Scientist: The target is CutC, a PF03932 family protein from Bacteroidota: MRTLEIACDTVTSALAAAEGGADRIELVAALGEGGLTPSLGKFLTIKEQVSIPIFVMIRPRRADFCYPDADFHEMLRDVALFREQGADGIVSGVLLPDGHVDVERTSKLREAAGELPFTFHRAFDMTPNVLESMDSLIRVGVDRILTSGGKASAPKGSSELRRLAFQAKDRIKIMAGAGIQRHNLPLLLNFPGLTEFHASAKGKAESAMTYRGTAAMGHDDSSEFSWYETQVELVRELKECLS

The starting minibinder is: MSEEEEAREIIEYLASTPEYQEYIRRHPHLKRTMEFGKGRDFIAFEIGGIVLIMERGKIQLASEDEELWRKLRRALLAYLRRFGRRRGRRYRFF

Backbone model:
Amino acid sequence: MRTLEIACDTVTSALAAAEGGADRIELVAALGEGGLTPSLGKFLTIKEQVSIPIFVMIRPRRADFCYPDADFHEMLRDVALFREQGADGIVSGVLLPDGHVDVERTSKLREAAGELPFTFHRAFDMTPNVLESMDSLIRVGVDRILTSGGKASAPKGSSELRRLAFQAKDRIKIMAGAGIQRHNLPLLLNFPGLTEFHASAKGKAESAMTYRGTAAMGHDDSSEFSWYETQVELVRELKECLS
Amino acid sequence: MSEEEEAREIIEYLASTPEYQEYIRRHPHLKRTMEFGKGRDFIAFEIGGIVLIMERGKIQLASEDEELWRKLRRALLAYLRRFGRRRGRRYRFF
């Protein structure tokens, strides 16, 4: 049986993911930054309306995964908060300055998450030796690794994903993610041990505003009147590929 | 005809299309040799830039190149309507 996890950064996206047949939601804020810790209000609003598991991202800022003590303390508090509020799992990742998995801090996050499933996210792909990193995460008791095989996308990392899944056996789940779309998802099927797939299934959404000022709120060329969000039909297409 | 023979005929057809020939000409680094894989529940054929998979009564076309995929998906649908098996969409196409 294959599992489809959809990364969502809005209530609308989470509802679309559930309607489209996703098996699990990864809830974040600011998916355009790779996903940050979502607000509690967003989590609670989604929890009231969907029946599939919601795993919550714990990532306090964009960029690297080597955090000062204050940011890590924030992460531990957020784990406790979302656990108390009924999250179904936690997603996080922490590295040492040399790029290796920070085993000590990962162990503290694992402990704070208690019995909740713990996914180590794509910080894994930024480590110098992914097989060594997997062994470290197994020893800490991490349940799942979200990975592209250390490559820019999961399709480009297919050989590495096959190797990771084969070596993981029953000790840790390997979930393929990054750049998965309908046209390339079948490239990752039929690898023994690789049964979990992560995508955002996003399409362009347009603002309902009729008046459009020229002020900008961000730094880049993104429109203030369009964005990307999960679309039901795209989720259905991915789920059909997996069935 | 076996599923393996059907899959081979389909991917050979796709490889003969103008869309595929234009693509492979633009990407001379891609291997033009056909590769075959088989497991318990699937059959797969690969030729530079595309993969055809048959699994549990379902046929899927895949490529890392989305535009190539769209063009060849249309060609595959046309092929299946004209020459494909009629029995209950024996192969669900994606």
């Amino acid at each position: 049986m294959r599992t489809l996890e959809i990364a969502c950064d809005t209530v609308t996206s989470a509802l679309a993911a559930a309607e489209g047949g996703a098996d699990r939601i990864e809830l974040v804020a600011a998916l355009g930054e790779g996903g940050l810790t979502p607000s509690l209000g967003k989590f609670l609003t989604i929890k009231e309306q969907v029946s599939i598991p919601i795993f919550v991202m714990i990532r306090p800022r964009r960029a690297d995964f080597c955090y000062p003590d204050a940011d890590f303390h924030e992460m531990l508090r957020d784990v406790a908060l979302f656990r108390e509020q009924g999250a179904d799992g936690i997603v996080s990742g922490v590295l040492l300055p040399d790029g290796h998995v920070d085993v000590e801090r990962t162990s503290k996050l694992r402990e704070a998450a208690g019995e909740l499933p713990f996914t180590f996210h794509r910080a894994f792909d930024m480590t110098p030796n992914v097989l060594e990193s997997m062994d470290s995460l197994i020893r800490v008791g991490v349940d799942r690794i979200l990975t592209s095989g250390g490559k820019a996308s999961a399709p480009k990392g297919s050989s590495e994903l096959r190797r990771l899944a084969f070596q993981a056996k029953d000790r840790i789940k390997i979930m393929a993610g990054a750049g998965i779309q309908r046209h390339n998802l079948p490239l990752l099927l039929n690898f023994p041990g690789l049964t979990e797939f992560h995508a955002s299934a996003k399409g362009k959404a347009e603002s309902a505003m009729t008046y459009r000022g020229t002020a900008a709120m961000g730094h880049d060329d993104s429109s203030e009147f369009s964005w990307y969000e999960t679309q039901v039909e795209l989720v259905r297409e991915l789920k059909e590929c997996l069935s | 005809m076996s599923e393996e023979e059907e899959a081979r005929e389909i991917i050979e057809y796709l490889a003969s299309t103008p869309e595929y020939q234009e693509y492979i000409r633009r990407h001379p680094h891609l291997k033009r040799t056909m590769e075959f894989g088989k497991g318990r529940d699937f059959i797969a054929f690969e030729i530079g830039g595309i993969v055809l998979i048959m699994e549990r009564g379902k046929i899927q076309l895949a490529s890392e190149d989305e535009e190539l995929w769209r063009k060849l998906r249309r060609a595959l649908l046309a092929y299946l309507r004209r020459f494909g098996r009629r029995r209950g969409r024996r192969y669900r196409f994606f």

Colleague: All structures and binding outcomes here are computed predictions, not assay measurements.

Scientist: With that binder as the template, what do I53→H in strand 3 and E66→T in a loop do?

Colleague: Computed binding goes down sharply. Binder I53 rests against target P186, whereas histidine meets L189 and hydrogen-bonds to N190, and the pose shifts. Binder T66 hydrogen-bonds to target H183, where glutamate packed. Losing the nonpolar contact with proline may be the larger cost.

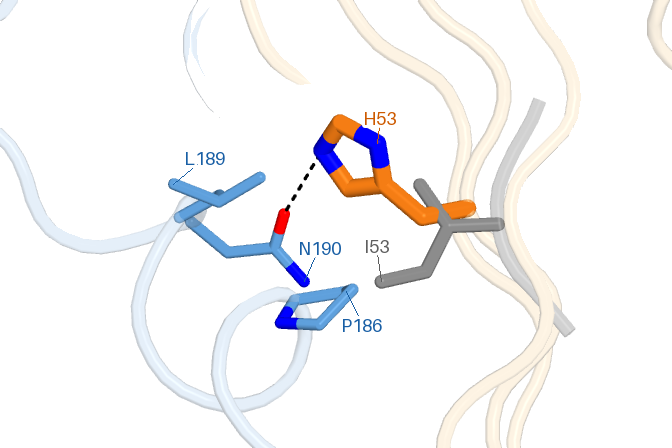
I53→H beside target P186, L189 and N190, with the old side chain gray, the new one orange and target residues blue. Dashes in these pictures mark polar contacts in a single prediction; a bond that most other predictions lack is treated as absent in the text.

Scientist: What about F42→N in strand 2, with E66→H?

Colleague: That scores below the template. The binder's F42 ring lies against target N190, while the smaller asparagine only grazes R2, L189 and N190. Binder H66 retains the contact with target H183, so the missing ring is the likelier cause.

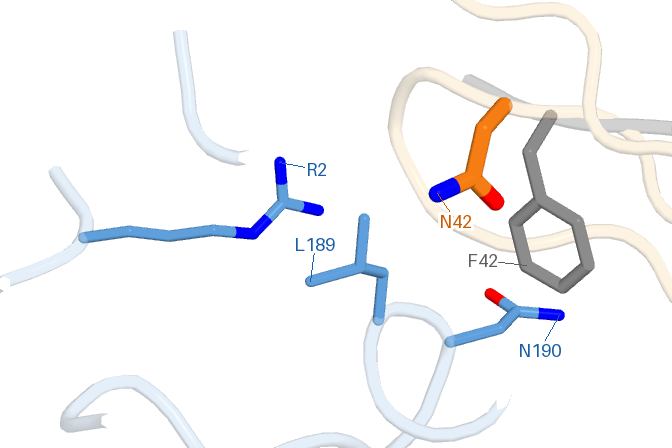
F42→N beside target R2, L189 and N190.

Scientist: And V51→E in strand 3, A62→T in strand 4, and E66→Y?

Colleague: They are computed to be strongly unfavorable, and no reliable pose emerges. In the template, binder V51 and A62 both touch target L187, and A62 also meets P186. A charge or a bulkier polar group plausibly fits this hydrophobic patch poorly, though tyrosine could contribute.

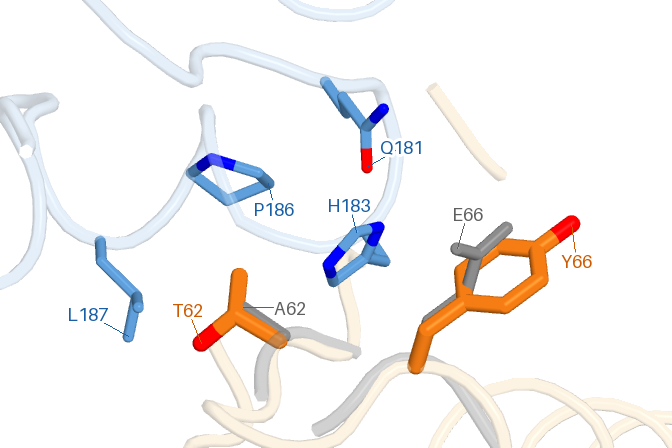
A62→T and E66→Y overlaid on the template's pose, with target Q181, H183, P186 and L187.

Scientist: How do the loop edits M34→L, Y91→F and F94→R fare?

Colleague: They score about level with the template, which stays. Binder positions 34 and 91 have no lasting target contact before or after. F94 leans on target E240, while arginine merely brushes R182 and E240, suggesting that the terminal ring is dispensable.

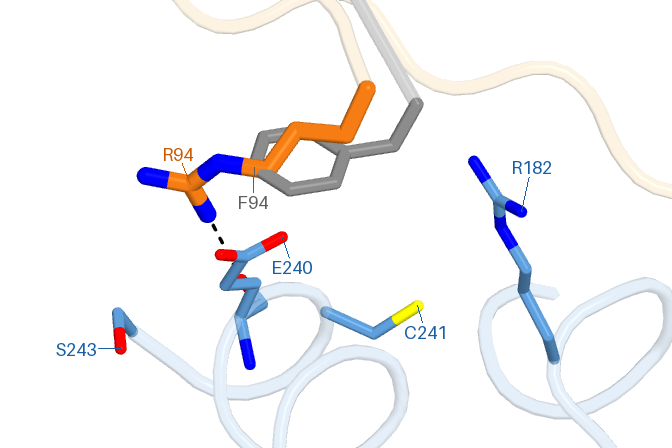
F94→R near target R182, E240, C241 and S243.

Scientist: What happens with Q60→R in strand 4, E66→D, and R73→K in helix 3?

Colleague: The variant is inferior by the score. Binder Q60 touches target P186 and C241, hydrogen-bonding to the latter's backbone. Arginine keeps that bond and reaches L189 and S243, but brings positive charge near target R2. Binder D66 still meets target H183, and K73 leaves the vicinity of target R182.

Elsewhere, binder F94 gains contacts with target R182 and S243, but binder K58 loses its bonds to target E240 and C241, and binder E64 leaves target P155. Repulsion and these losses may outweigh the gains.

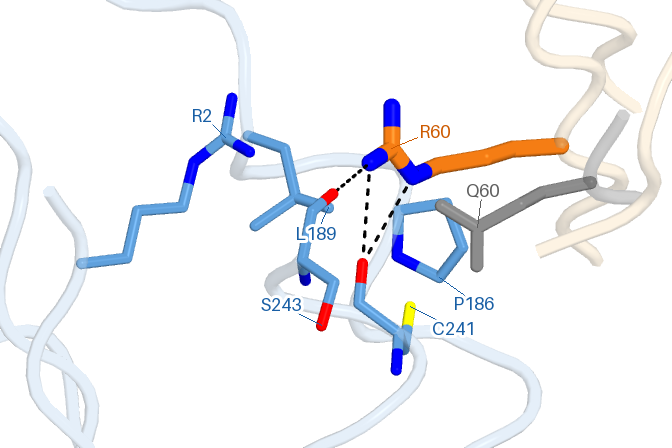
Q60→R among target R2, P186, L189, C241 and S243.

Scientist: Suppose the edits are A62→Q, W69→T in helix 3, and F94→Y?

Colleague: That scores far below the template, with no dependable placement of the binder. Glutamine may crowd target P186 and L187, where alanine fits, and threonine lacks the broad ring that binder W69 lays against target R182 and H183. Neither effect is isolated.

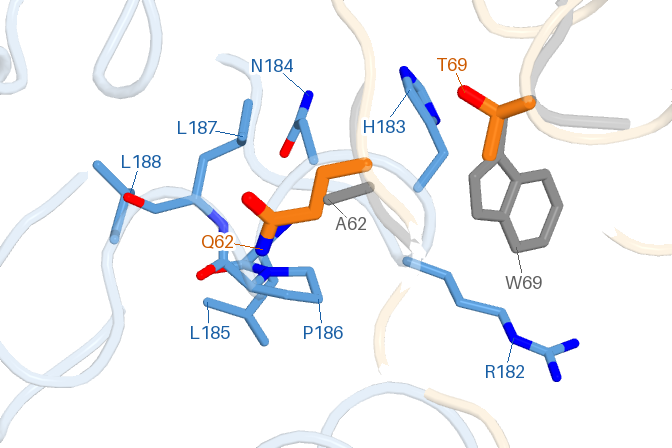
A62→Q and W69→T overlaid on the template's pose, with target R182 through L188.

Scientist: What of K58→N in strand 4, with R92→Y and F94→D in the tail?

Colleague: Computed binding goes down steeply. Binder K58 hydrogen-bonds to the backbone of target E240, C241 and S243, at the end of a helix, where exposed carbonyls generally welcome lysine. The shorter asparagine loses those bonds, which probably matters most. Binder D94 forms a salt bridge with target R182 but approaches the negative E237. Binder position 92 holds no steady contact either way.

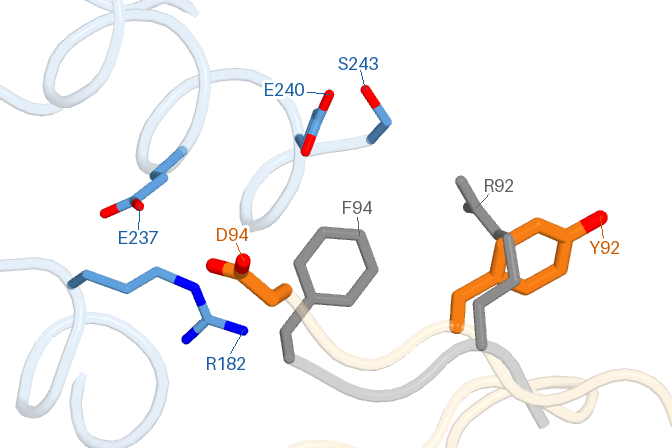
F94→D and R92→Y with target R182, E237, E240 and S243.

Scientist: And E55→M in strand 3, A75→R in helix 3, and F94→R?

Colleague: The combination is computed to be unfavorable. Uncharged methionine cannot keep binder E55's salt bridge with target R2, and binder K58 loses its bond to target C241. Neither new arginine engages the target consistently. Since F94→R appears tolerated earlier, the lost bridge is the main suspect.

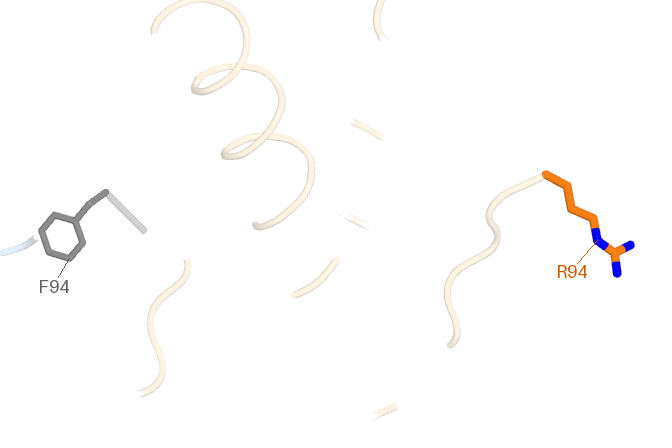
F94→R, with the old binder overlaid on the new pose and no target residue close enough to draw.

Scientist: How about E66→S with W69→D?

Colleague: It is far inferior by the score, and its pose is uncertain. Both original residues lie against target H183, and W69 also covers R182. Aspartate might seem a good partner for that arginine, but the result suggests charge cannot replace the aromatic surface.

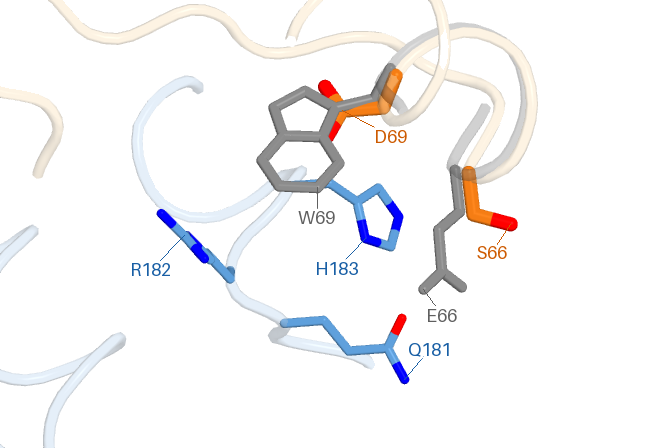
W69→D and E66→S overlaid on the template's pose, with target Q181, R182 and H183.

Scientist: What do M34→L, Q60→M and R73→Y give?

Colleague: Computed binding goes up, and all three enter the template. Binder M60 gives up glutamine's hydrogen bond but adds target L189 to its contacts with P186 and C241, a nonpolar surface suited to methionine. Binder Y73 hydrogen-bonds to target R182, replacing a close pair of positive charges. Either could explain the gain, while binder L34 still has no stable contact.

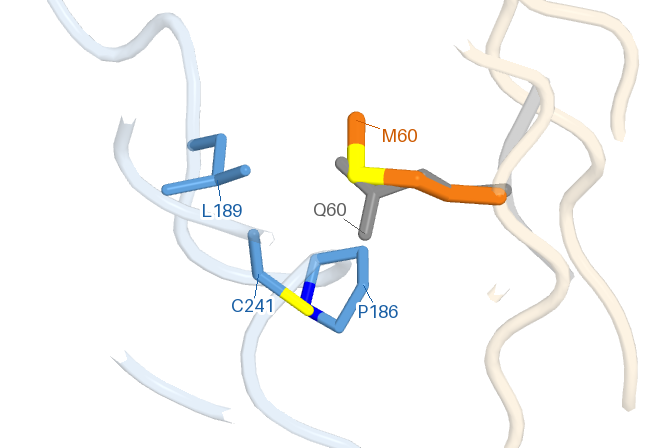
Q60→M beside target P186, L189 and C241.

Scientist: From there, what about E55→D with F93→L in the tail?

Colleague: The pair scores below the template. Binder E55 now both bridges to target R2 and hydrogen-bonds to N190. Aspartate only grazes N190, suggesting that reach matters as well as charge. Binder L93 loses phenylalanine's faint touch on target R182, while binder Y73 gains packing there.

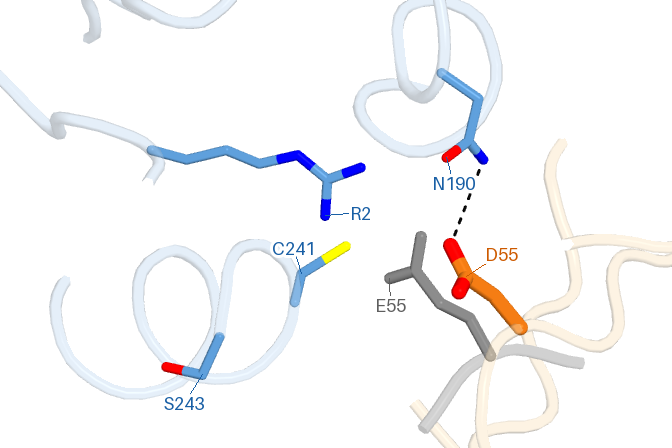
E55→D near target R2, N190, C241 and S243.

Scientist: And K58→L, W69→Q and F94→V?

Colleague: They are computed to be very unfavorable, leaving no trustworthy pose. Leucine's side chain cannot donate lysine's hydrogen bonds to the target backbone, and glutamine lacks tryptophan's wide face for target R182 and H183. Both losses plausibly contribute.

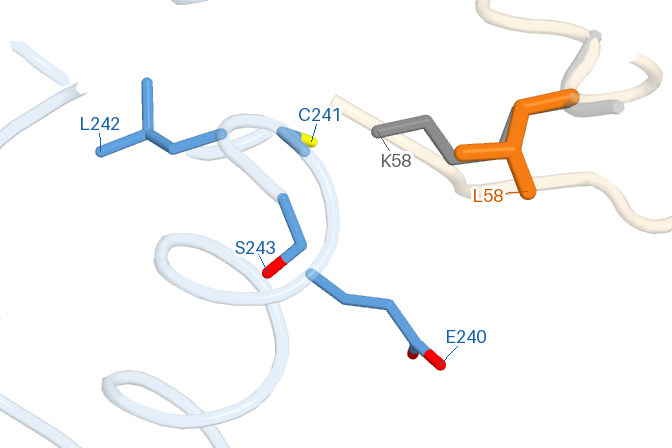
K58→L overlaid on the template's pose, with target E240, C241, L242 and S243.

Scientist: What happens with F93→L and F94→A?

Colleague: This variant is superior by the score and becomes the template. Binder L93 has no persistent contact, and A94 only skims target R182 and E240, giving up the ring's packing against E240. These contacts do not explain the improvement.

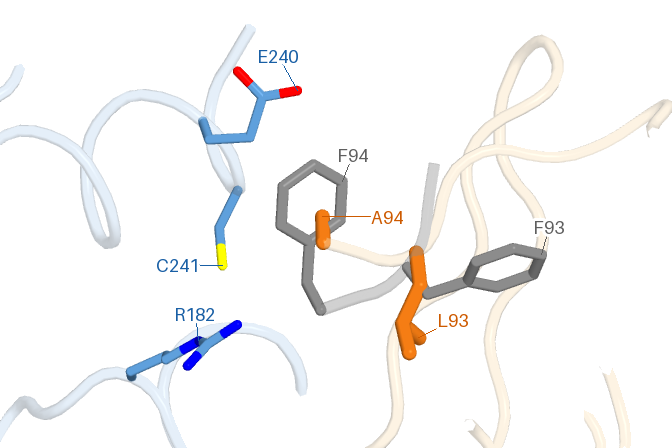
F94→A and F93→L near target R182, E240 and C241.

Scientist: How do H27→N in a loop and A44→S in strand 2 compare?

Colleague: Computed binding is essentially unchanged, so the template stands. Neither position engages the target steadily, before or after, although binder E55 loses its hydrogen bond to target N190.

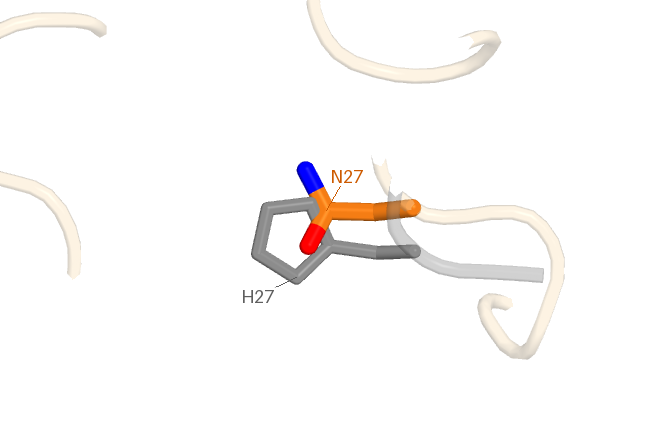
H27→N, with no target residue close enough to draw.

Scientist: What about S63→A and E64→D, in the loop after strand 4?

Colleague: They score far below the template. Binder A63 preserves the backbone-to-backbone hydrogen bond with target H183. The shorter D64, however, loses glutamate's salt bridge to target K156 and scarcely reaches P155, which may account for the drop. Binder E55 also loses its bond to target N190, while binder R56 moves away from target R2.

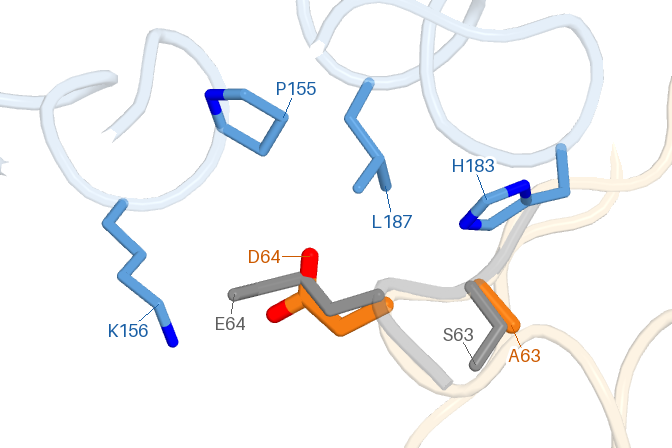
E64→D and S63→A with target P155, K156, H183 and L187.

Scientist: And Y23→W in helix 2, F36→L in strand 1, and A75→H?

Colleague: The variant is comparable by the score and is not carried forward. None of these binder positions maintains a target contact with either side chain.

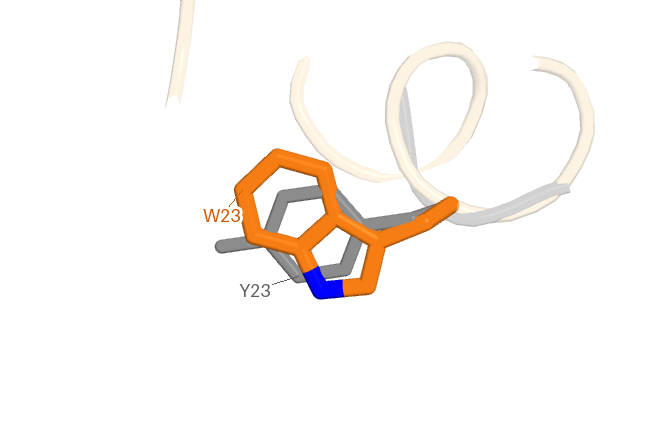
Y23→W, with no target residue near enough to show.

Scientist: Which design is best overall?

Colleague: The one carrying M34→L, Q60→M, R73→Y, F93→L and F94→A. It scores far above the start, with a confidently predicted interface: MSEEEEAREIIEYLASTPEYQEYIRRHPHLKRTLEFGKGRDFIAFEIGGIVLIMERGKIMLASEDEELWRKLYRALLAYLRRFGRRRGRRYRLA

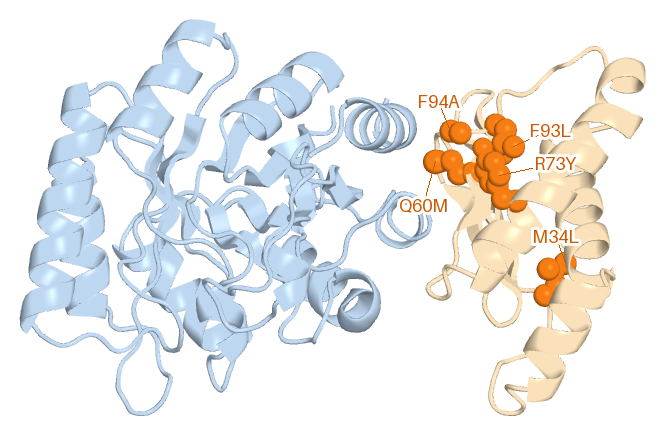
The final complex, with the target pale blue, the binder pale orange and side chains that differ from the start as orange spheres.

Scientist: So what does this target want from a binder?

Colleague: The predictions favor a nonpolar center, with binder V51, I53, M60 and a small A62 covering target P186, L187, L189 and C241. Aromatic residues flank it: binder F42 on target N190, W69 on R182 and H183, and Y73 on R182. Long charged side chains hold the edges, with binder E55 reaching target R2, E64 reaching K156, and K58 bonding to the target's C-terminal backbone. The binder's tail needs no rings at 93 or 94, and its R92 pairs with target E240 in the final model.

Because edits come in groups, individual roles remain inferences. Still, the predictions argue against shortening or neutralizing the charged residues at 55, 58 and 64, shrinking F42 or W69, enlarging A62, or putting charge into the nonpolar center.